Scientist: What is the target, and where does the binder sit?

Colleague: It is a phage associated protein, or possibly one domain of it. An antibody Fv covers a surface of strands and loops, with a helix at one edge.

Scientist: The target sequence is: MTITHVYVVQSRETGDFLYPSDTGDVGHTPFINQAGFFFDRNEAIETALEEIGDNFIVFGFLTEM

The starting heavy (HC) and light (LC) variable domains are: VH: QVQLLQSGAELVRPGASVTLSCKASGYNFTRYPIHWVKQTPVRGLDWIGAFDPKDGDTASNQKVKGRAILTADKSSSTAYMELRSLTSEDSAVYYCTREFMSISPAVWGTGTTVTVSS VL: DVLMTQTPLSLPVSLGGQASISCRSSQSLLDDNGVTDLEWYLQKPGQSPKLLIYKMPMRFSGVPDRFSGSGSGTDFTLKISRVETEDLGVYYCFQNLHDPGTFGGGTKLEIK

A model of the two together, with the target as the first chain:
């Protein structure tokens, strides 16, 4: 196991988290345990801006993988 | 729903060139780079190169350096790969693929079969 | 180039059985952030490849939990429990930590 810095994105308007859906679209889910991990902060921000606009939160934390 | 629709099968002669197309739909074309992958029965899958529609940056495998030209047309959301100086070893199925949330390749095109024969 | 070696080339299994596919890399696939930059794909007959596992061991959306990836450094395994007919096809591992990105040679999963 390794310690990894990851990021999740949440919409402030809906409370939904972003994740990589199987249709190739960025998915939205209300459940934090389904949130997609980003491994790069800039990628998280760019995806949030495209999918949500300005009203989002990026959470960074360490996790074991 | 994201789709990468590739052009139809090509039959070409050795020494000629061919241009393959990959029409993207269902997303903002400039958001993610497009990659190209070659598949043969003998070698399996081989990465050819990538094109970033945001800034026009390209990368390519040294095995095809100078023969594979990667471009795109933003107005039609279409990526192109031109293969020059074809030989029988270029006979393959060619896929375009798209990165997705730093996953590459994550979305695969429909594939184009190229047959090089005299 | 990073050499990706898959074994076996062909893996016959019984429906409902378990399969293990090995992938070995000539260089470490652990990046500076502690991420193992290894993907697994399945190509079913007549179809384009589809993503199963990314940034090992993350399962892509819609992939059943009977698919799991494990390993570290240079030795990796894809395990498939309770094999179903839709699991048949050729499995490829892939790395893109080191340029150029390279695939393993493939492992064909087939019914005994």

How should I read positions and results?

Colleague: Numbering runs sequentially along each chain. Binder residues carry HC or LC, and unlabelled residues are the target's. All structures and binding effects here are computed, not measured. Each design is compared with the reference, the best so far, which is initially the starting Fv.

Scientist: HC Phe100 in CDR-H3 lies against Pro20, Gly24, Asp25 and Val26. What does HC F100R do?

Colleague: It is predicted to impair binding. Arginine finds no stable contact, and neighbouring HC Met101 loses Tyr19 and Pro20. Despite Asp25, this patch probably suits a nonpolar side chain better.

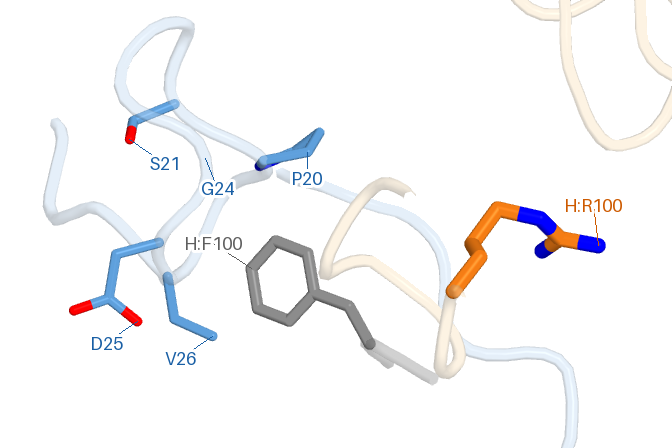
HC F100R near Pro20, Gly24, Asp25 and Val26, with the old side chain gray, the new one orange and target residues blue. Dashes in these pictures mark polar contacts in a single prediction; some don't hold up in repeat predictions, and the text doesn't count them.

Scientist: HC Arg31 in CDR-H1 forms salt bridges with Glu43 and Glu46 and a hydrogen bond to Thr47. What about HC R31K?

Colleague: Predicted affinity decreases. Lysine shifts to Glu50 and pairs with Glu51, while LC Asn33 loses its hydrogen bond to His5. Keeping the charge apparently does not preserve arginine's network in this setting.

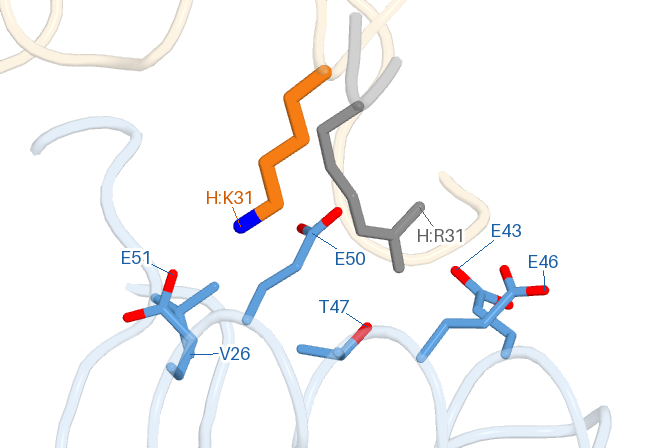
HC R31K with Glu43, Glu46, Thr47, Glu50 and Glu51.

Scientist: That bond from LC Asn33, in CDR-L1, goes to the His5 backbone. How does LC N33T fare?

Colleague: Predicted binding is reduced. Threonine only grazes Ile3 and Thr4, and may be too short to make the bond.

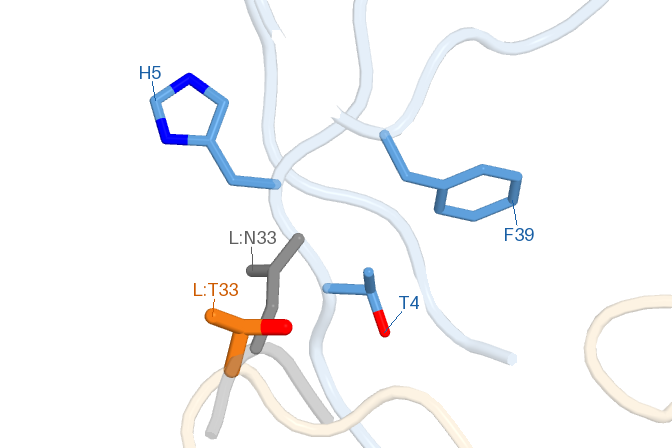
LC N33T beside Thr4, His5 and Phe39.

Scientist: HC Arg98 in CDR-H3 hydrogen-bonds to the Gly24 backbone. What happens with HC R98W?

Colleague: Predicted affinity decreases sharply. Tryptophan rests against Gly24 without the bond, and the LC Asn33 bond to His5 also goes. A rigid ring is probably a poor substitute for a long, flexible donor.

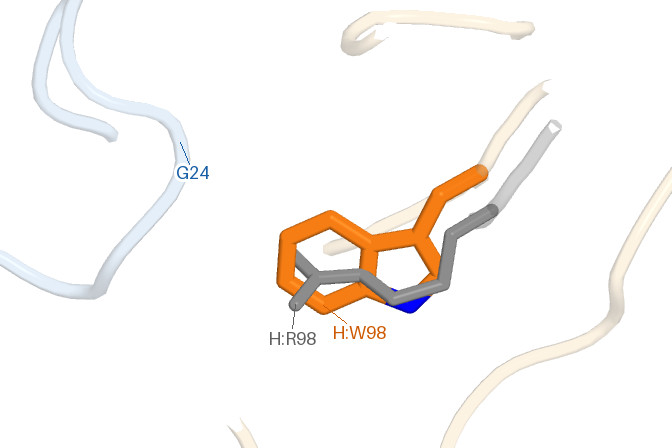
HC R98W next to Gly24.

Scientist: LC Tyr54, in the framework, only brushes Pro20. And LC Y54I?

Colleague: It is predicted to impair binding severely. Isoleucine has no lasting target contact, but losing so faint a touch hardly explains the drop. The tyrosine may support the surrounding loops.

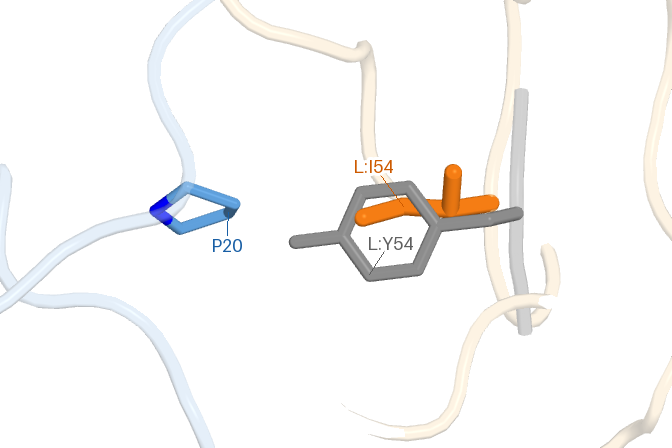
LC Y54I near Pro20.

Scientist: Back to HC Phe100, on the patch spanning Pro20 and Val26. What does HC F100L give?

Colleague: Predicted binding is improved, and this becomes the reference. Leucine keeps Pro20, Gly24 and Val26, though not Asp25, and HC Met101 now reaches Gly36. A smaller hydrophobic side chain may let the loop settle more comfortably.

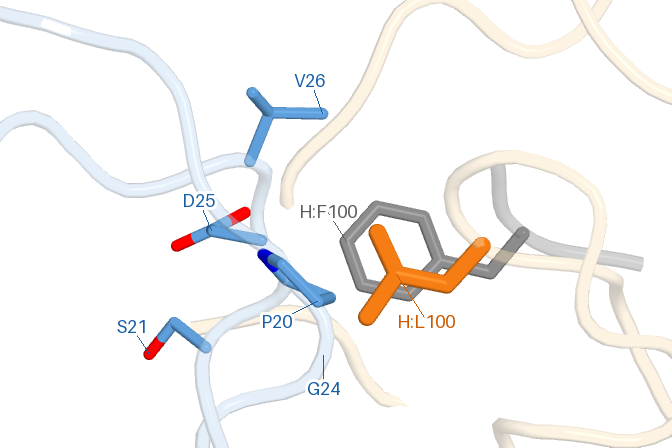
HC F100L with Pro20, Gly24, Asp25 and Val26.

Scientist: LC Met58 in CDR-L2 touches Phe37 and Met65. What about LC M58L?

Colleague: Predicted affinity increases, so the edit joins HC F100L in the reference. Leucine retains only Met65 here, so added contact is not the explanation. Perhaps a less flexible side chain costs less to hold in place.

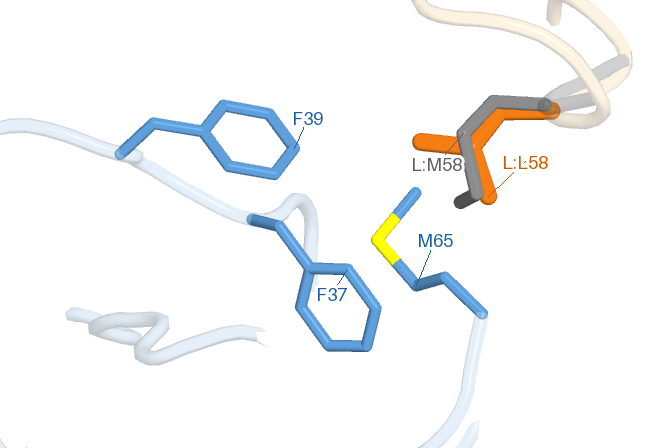
LC M58L beside Phe37, Phe39 and Met65.

Scientist: Next is HC G26I+Y32V+L100V with LC L58E. HC Gly26 and HC Tyr32 skim Asp25 and Val26 respectively, HC Leu100 covers its patch, and LC Leu58 meets Met65.

Colleague: Predicted binding is greatly reduced. HC Val100 keeps leucine's partners, but both CDR-H1 replacements are out of contact, and HC Gln1 and HC Val2 lose backbone bonds to Asp25 and Thr23. LC Glu58 puts a charge against nonpolar Phe37 and Met65. Any of these could contribute.

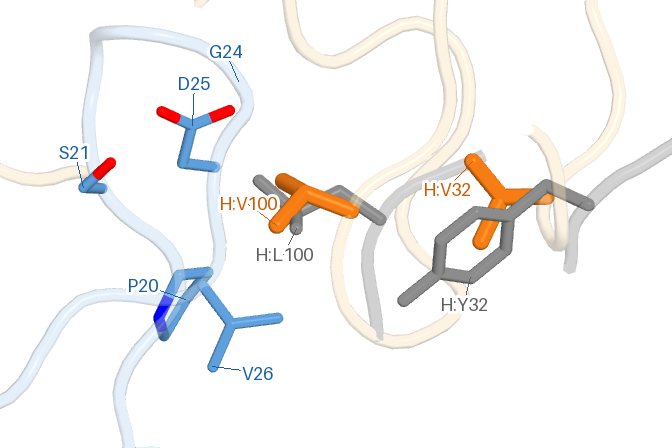
HC L100V and HC Y32V near Pro20, Gly24, Asp25 and Val26.

Scientist: Consider HC I34Y+S102A+P105L with LC P57I. HC Ser102 hydrogen-bonds to Glu43, LC Pro57 just reaches Met65, and HC Ile34 and HC Pro105 have no stable target partner.

Colleague: The combination is predicted to improve binding, and all four edits enter the reference. HC Ala102 trades the polar bonds for contact with Phe39, and LC Ile57 settles against Met65, while HC Tyr34 and HC Leu105 stay off the target. HC Arg31 gains a salt bridge with Glu50, and LC Asn33 lets go of His5. Better nonpolar packing may outweigh the lost bonds, but no single edit can be credited.

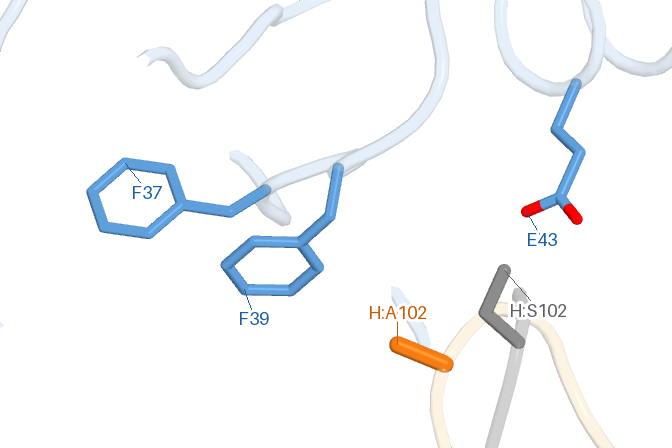
HC S102A with Phe37, Phe39 and Glu43.

Scientist: What of HC Y32F+V107A with LC N33Q+Y54L? HC Tyr32 now touches Val26 and HC Val107 touches Gly24. LC Asn33 grazes Ile3, Thr4 and Phe39, and LC Tyr54 grazes Pro20.

Colleague: Predicted affinity decreases. HC Phe32 keeps Val26 and LC Gln33 remains peripheral, but HC Ala107 and LC Leu54 lose contact, and LC Gly34 drops its bond to Thr4. Removing the LC tyrosine is a plausible cause given the earlier result, though it is not isolated here.

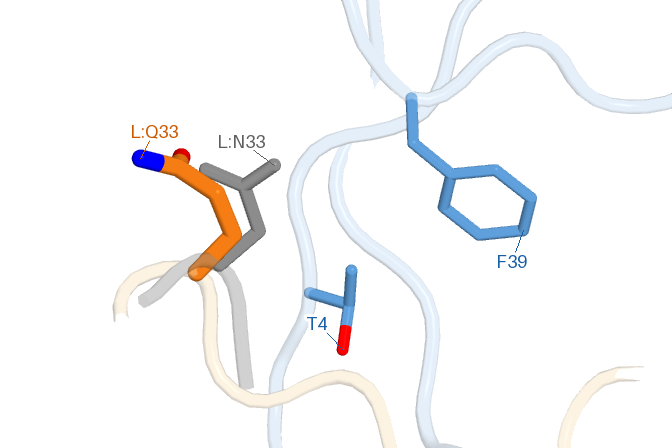
LC N33Q near Thr4 and Phe39.

Scientist: HC Leu100 currently contacts Pro20, Gly24, Asp25 and Val26. How does HC L100G compare?

Colleague: Predicted binding is reduced. Glycine leaves the patch uncovered, and HC Met101 slips off Val26. The position seems to need some hydrophobic bulk, and glycine may also loosen the loop.

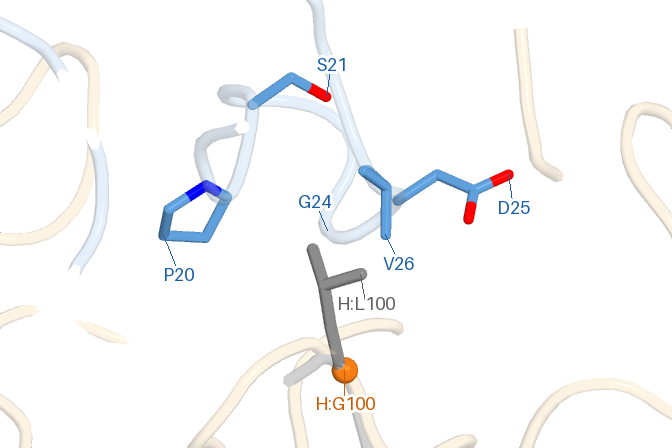
HC L100G with Pro20, Gly24, Asp25 and Val26.

Scientist: LC Phe60 in CDR-L2 lies along Pro20, Ser21 and Asp22. What follows from LC F60L?

Colleague: Predicted binding is essentially unchanged, so the reference stays. Leucine touches only Asp22, suggesting that the ring's wider coverage adds little.

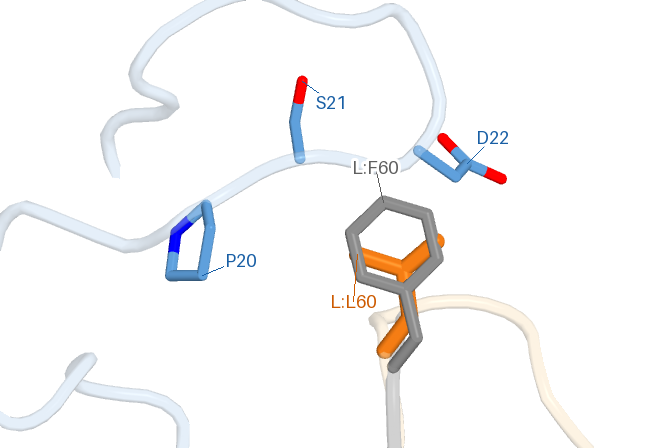
LC F60L beside Pro20, Ser21 and Asp22.

Scientist: Take HC L100F+A102G with LC I57L+L58F. HC Leu100 sits on its usual patch, HC Ala102 on Phe39, LC Ile57 on Met65, and LC Leu58 on both Met65 and Phe37 by now.

Colleague: Together they are predicted to impair binding strongly. HC Phe100 and LC Leu57 keep the same partners, and LC Phe58 adds Phe39. However, HC Gly102 loses Phe39, and HC Tyr32, HC Ile103 and HC Val107 all lose contacts. Larger rings and a more flexible CDR-H3 may disturb the fit, though their shares cannot be separated.

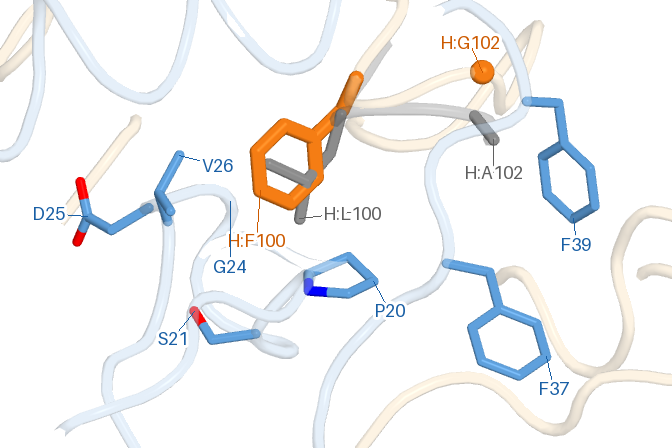
HC L100F and HC A102G with Pro20, Gly24, Val26, Phe37 and Phe39.

Scientist: And HC A102I with LC N33Q+G34Q+S61A? HC Ala102 meets Phe39 and LC Asn33 is marginal. The LC Gly34 backbone bonds to Thr2 and Thr4, and LC Ser61 bonds to the Asp22 backbone.

Colleague: Predicted affinity stays about level, and none is kept. HC Ile102 and LC Gln33 both contact Phe39, LC Gln34 only skims the threonines, and LC Ala61 rests on Tyr19 and Ser21. New packing may offset the lost hydrogen bonds.

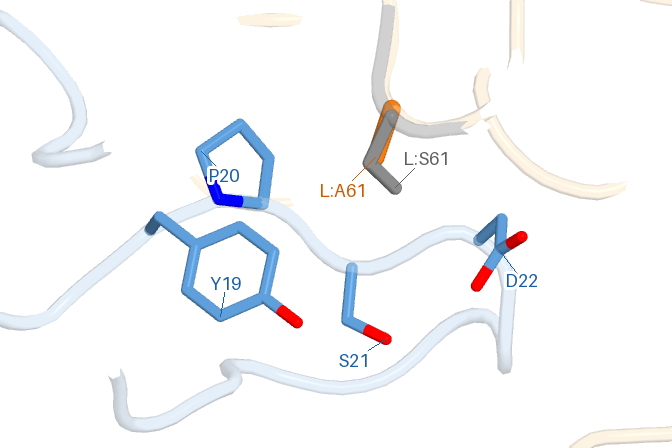
LC S61A near Tyr19, Pro20, Ser21 and Asp22.

Scientist: HC Arg98 still bonds to the Gly24 backbone. What does HC R98K do?

Colleague: It leaves predicted binding much the same, and the reference keeps arginine. Lysine makes the same bond. Taken with the tryptophan result, this suggests that a long, positively charged donor is what matters.

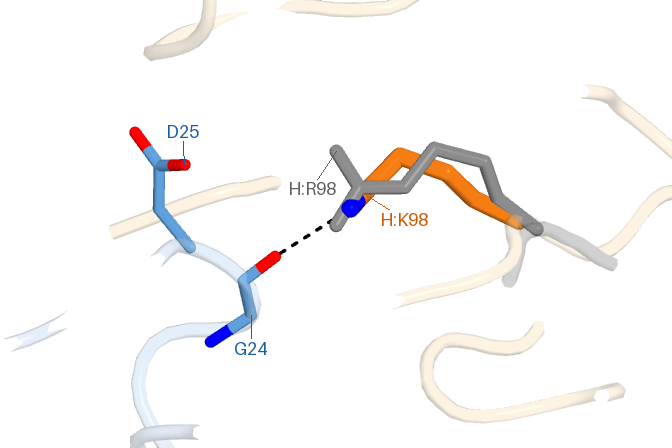
HC R98K beside Gly24 and Asp25.

Scientist: LC Tyr54 still makes just its light touch on Pro20. What about LC Y54Q?

Colleague: Predicted affinity decreases. Glutamine brushes Pro20 too, so the contacts do not account for it. Since both a polar and an aliphatic replacement fare worse, the ring may have a structural role.

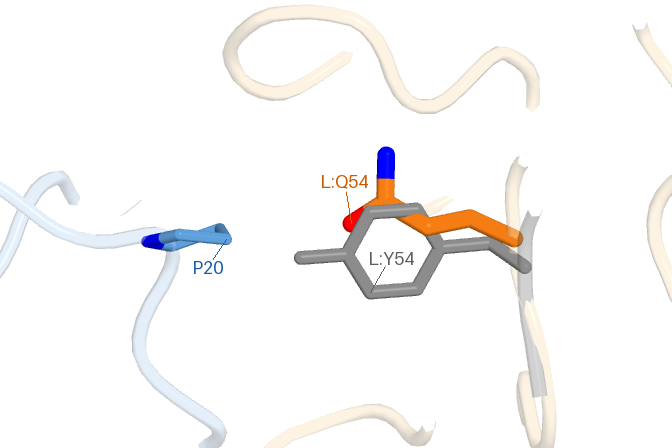
LC Y54Q next to Pro20.

Scientist: Now HC Y27F+L100G with LC G34R+V35W. HC Tyr27 skims Asp25, HC Leu100 covers its patch, LC Gly34 bonds to Thr2 and Thr4, and LC Val35 touches Thr4 and Phe39.

Colleague: Predicted binding is reduced by a wide margin. HC Phe27 still skims Asp25, and LC Trp35 extends to Val6 and Met65. But LC Arg34 touches Thr2 without the backbone bonds, HC Gly100 vacates the patch, and HC Val2 loses its bond to Thr23. HC L100G is unfavorable alone, and the other edits may add to the cost.

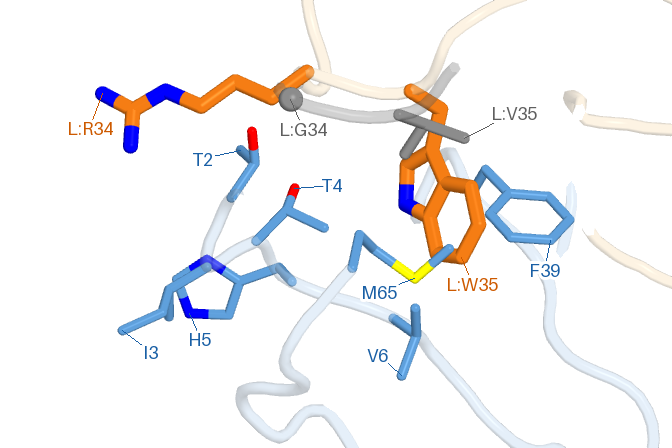
LC V35W and LC G34R with Thr2, Thr4, Val6, Phe39 and Met65.

Scientist: In this reference, HC Arg31 forms its salt bridge with Glu50. How does HC R31K fare here?

Colleague: Predicted binding is about unchanged, and arginine stays. Lysine lies against Glu50 and pairs with Asp25 and Glu51. The same edit was unfavorable earlier, perhaps because arginine then held a network with Glu43, Glu46 and Thr47 that it no longer makes.

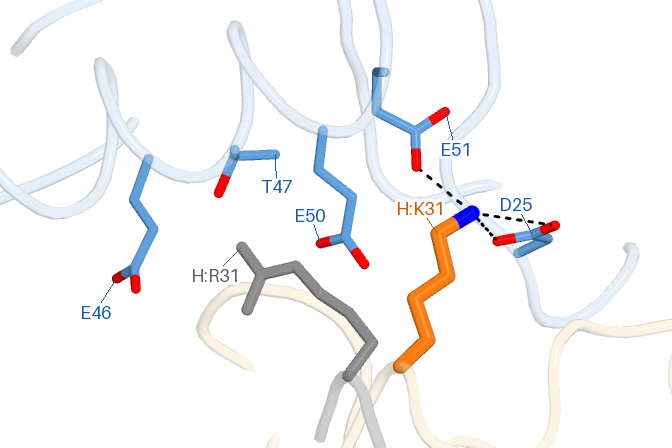
HC R31K with Asp25, Glu50 and Glu51.

Scientist: Which design is best overall?

Colleague: The one carrying HC I34Y+F100L+S102A+P105L and LC P57I+M58L. Its predicted binding is greatly improved over the start, and its interface is modelled with confidence.

Its sequence is: VH: QVQLLQSGAELVRPGASVTLSCKASGYNFTRYPYHWVKQTPVRGLDWIGAFDPKDGDTASNQKVKGRAILTADKSSSTAYMELRSLTSEDSAVYYCTRELMAISLAVWGTGTTVTVSS VL: DVLMTQTPLSLPVSLGGQASISCRSSQSLLDDNGVTDLEWYLQKPGQSPKLLIYKMILRFSGVPDRFSGSGSGTDFTLKISRVETEDLGVYYCFQNLHDPGTFGGGTKLEIK

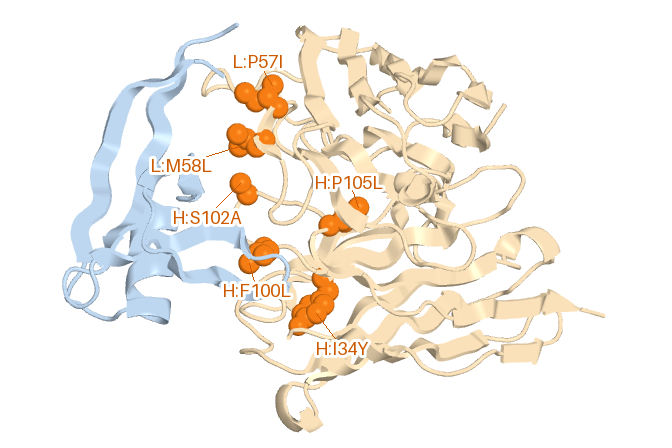
The final complex, with the target pale blue, the binder pale orange and side chains that differ from the start as orange spheres.

Scientist: So what does this target want from a binder?

Colleague: The predictions favor nonpolar side chains of moderate size over two areas. Around Pro20, Gly24 and Val26, leucine at HC 100 does better than phenylalanine, with HC Met101 alongside reaching Tyr19 and Phe38. Around Phe37, Phe39 and Met65, leucine at LC 58 does better than methionine. LC Val35, LC Ile57 and HC Ala102 also cover that area, though their individual value is untested.

Among polar contacts, the predictions favor arginine or lysine at HC 98 for the Gly24 backbone, and the best design tolerates either at HC 31, facing the acidic helix. It also keeps backbone bonds from HC Val2 to Thr23 and from LC Gly34 to Thr2 and Thr4, while LC 60 accepts phenylalanine or leucine.

They argue against arginine or glycine at HC 100, tryptophan at HC 98, and replacing LC Tyr54, however little it seems to touch. Extra contact from a larger ring is no guarantee of better predicted binding.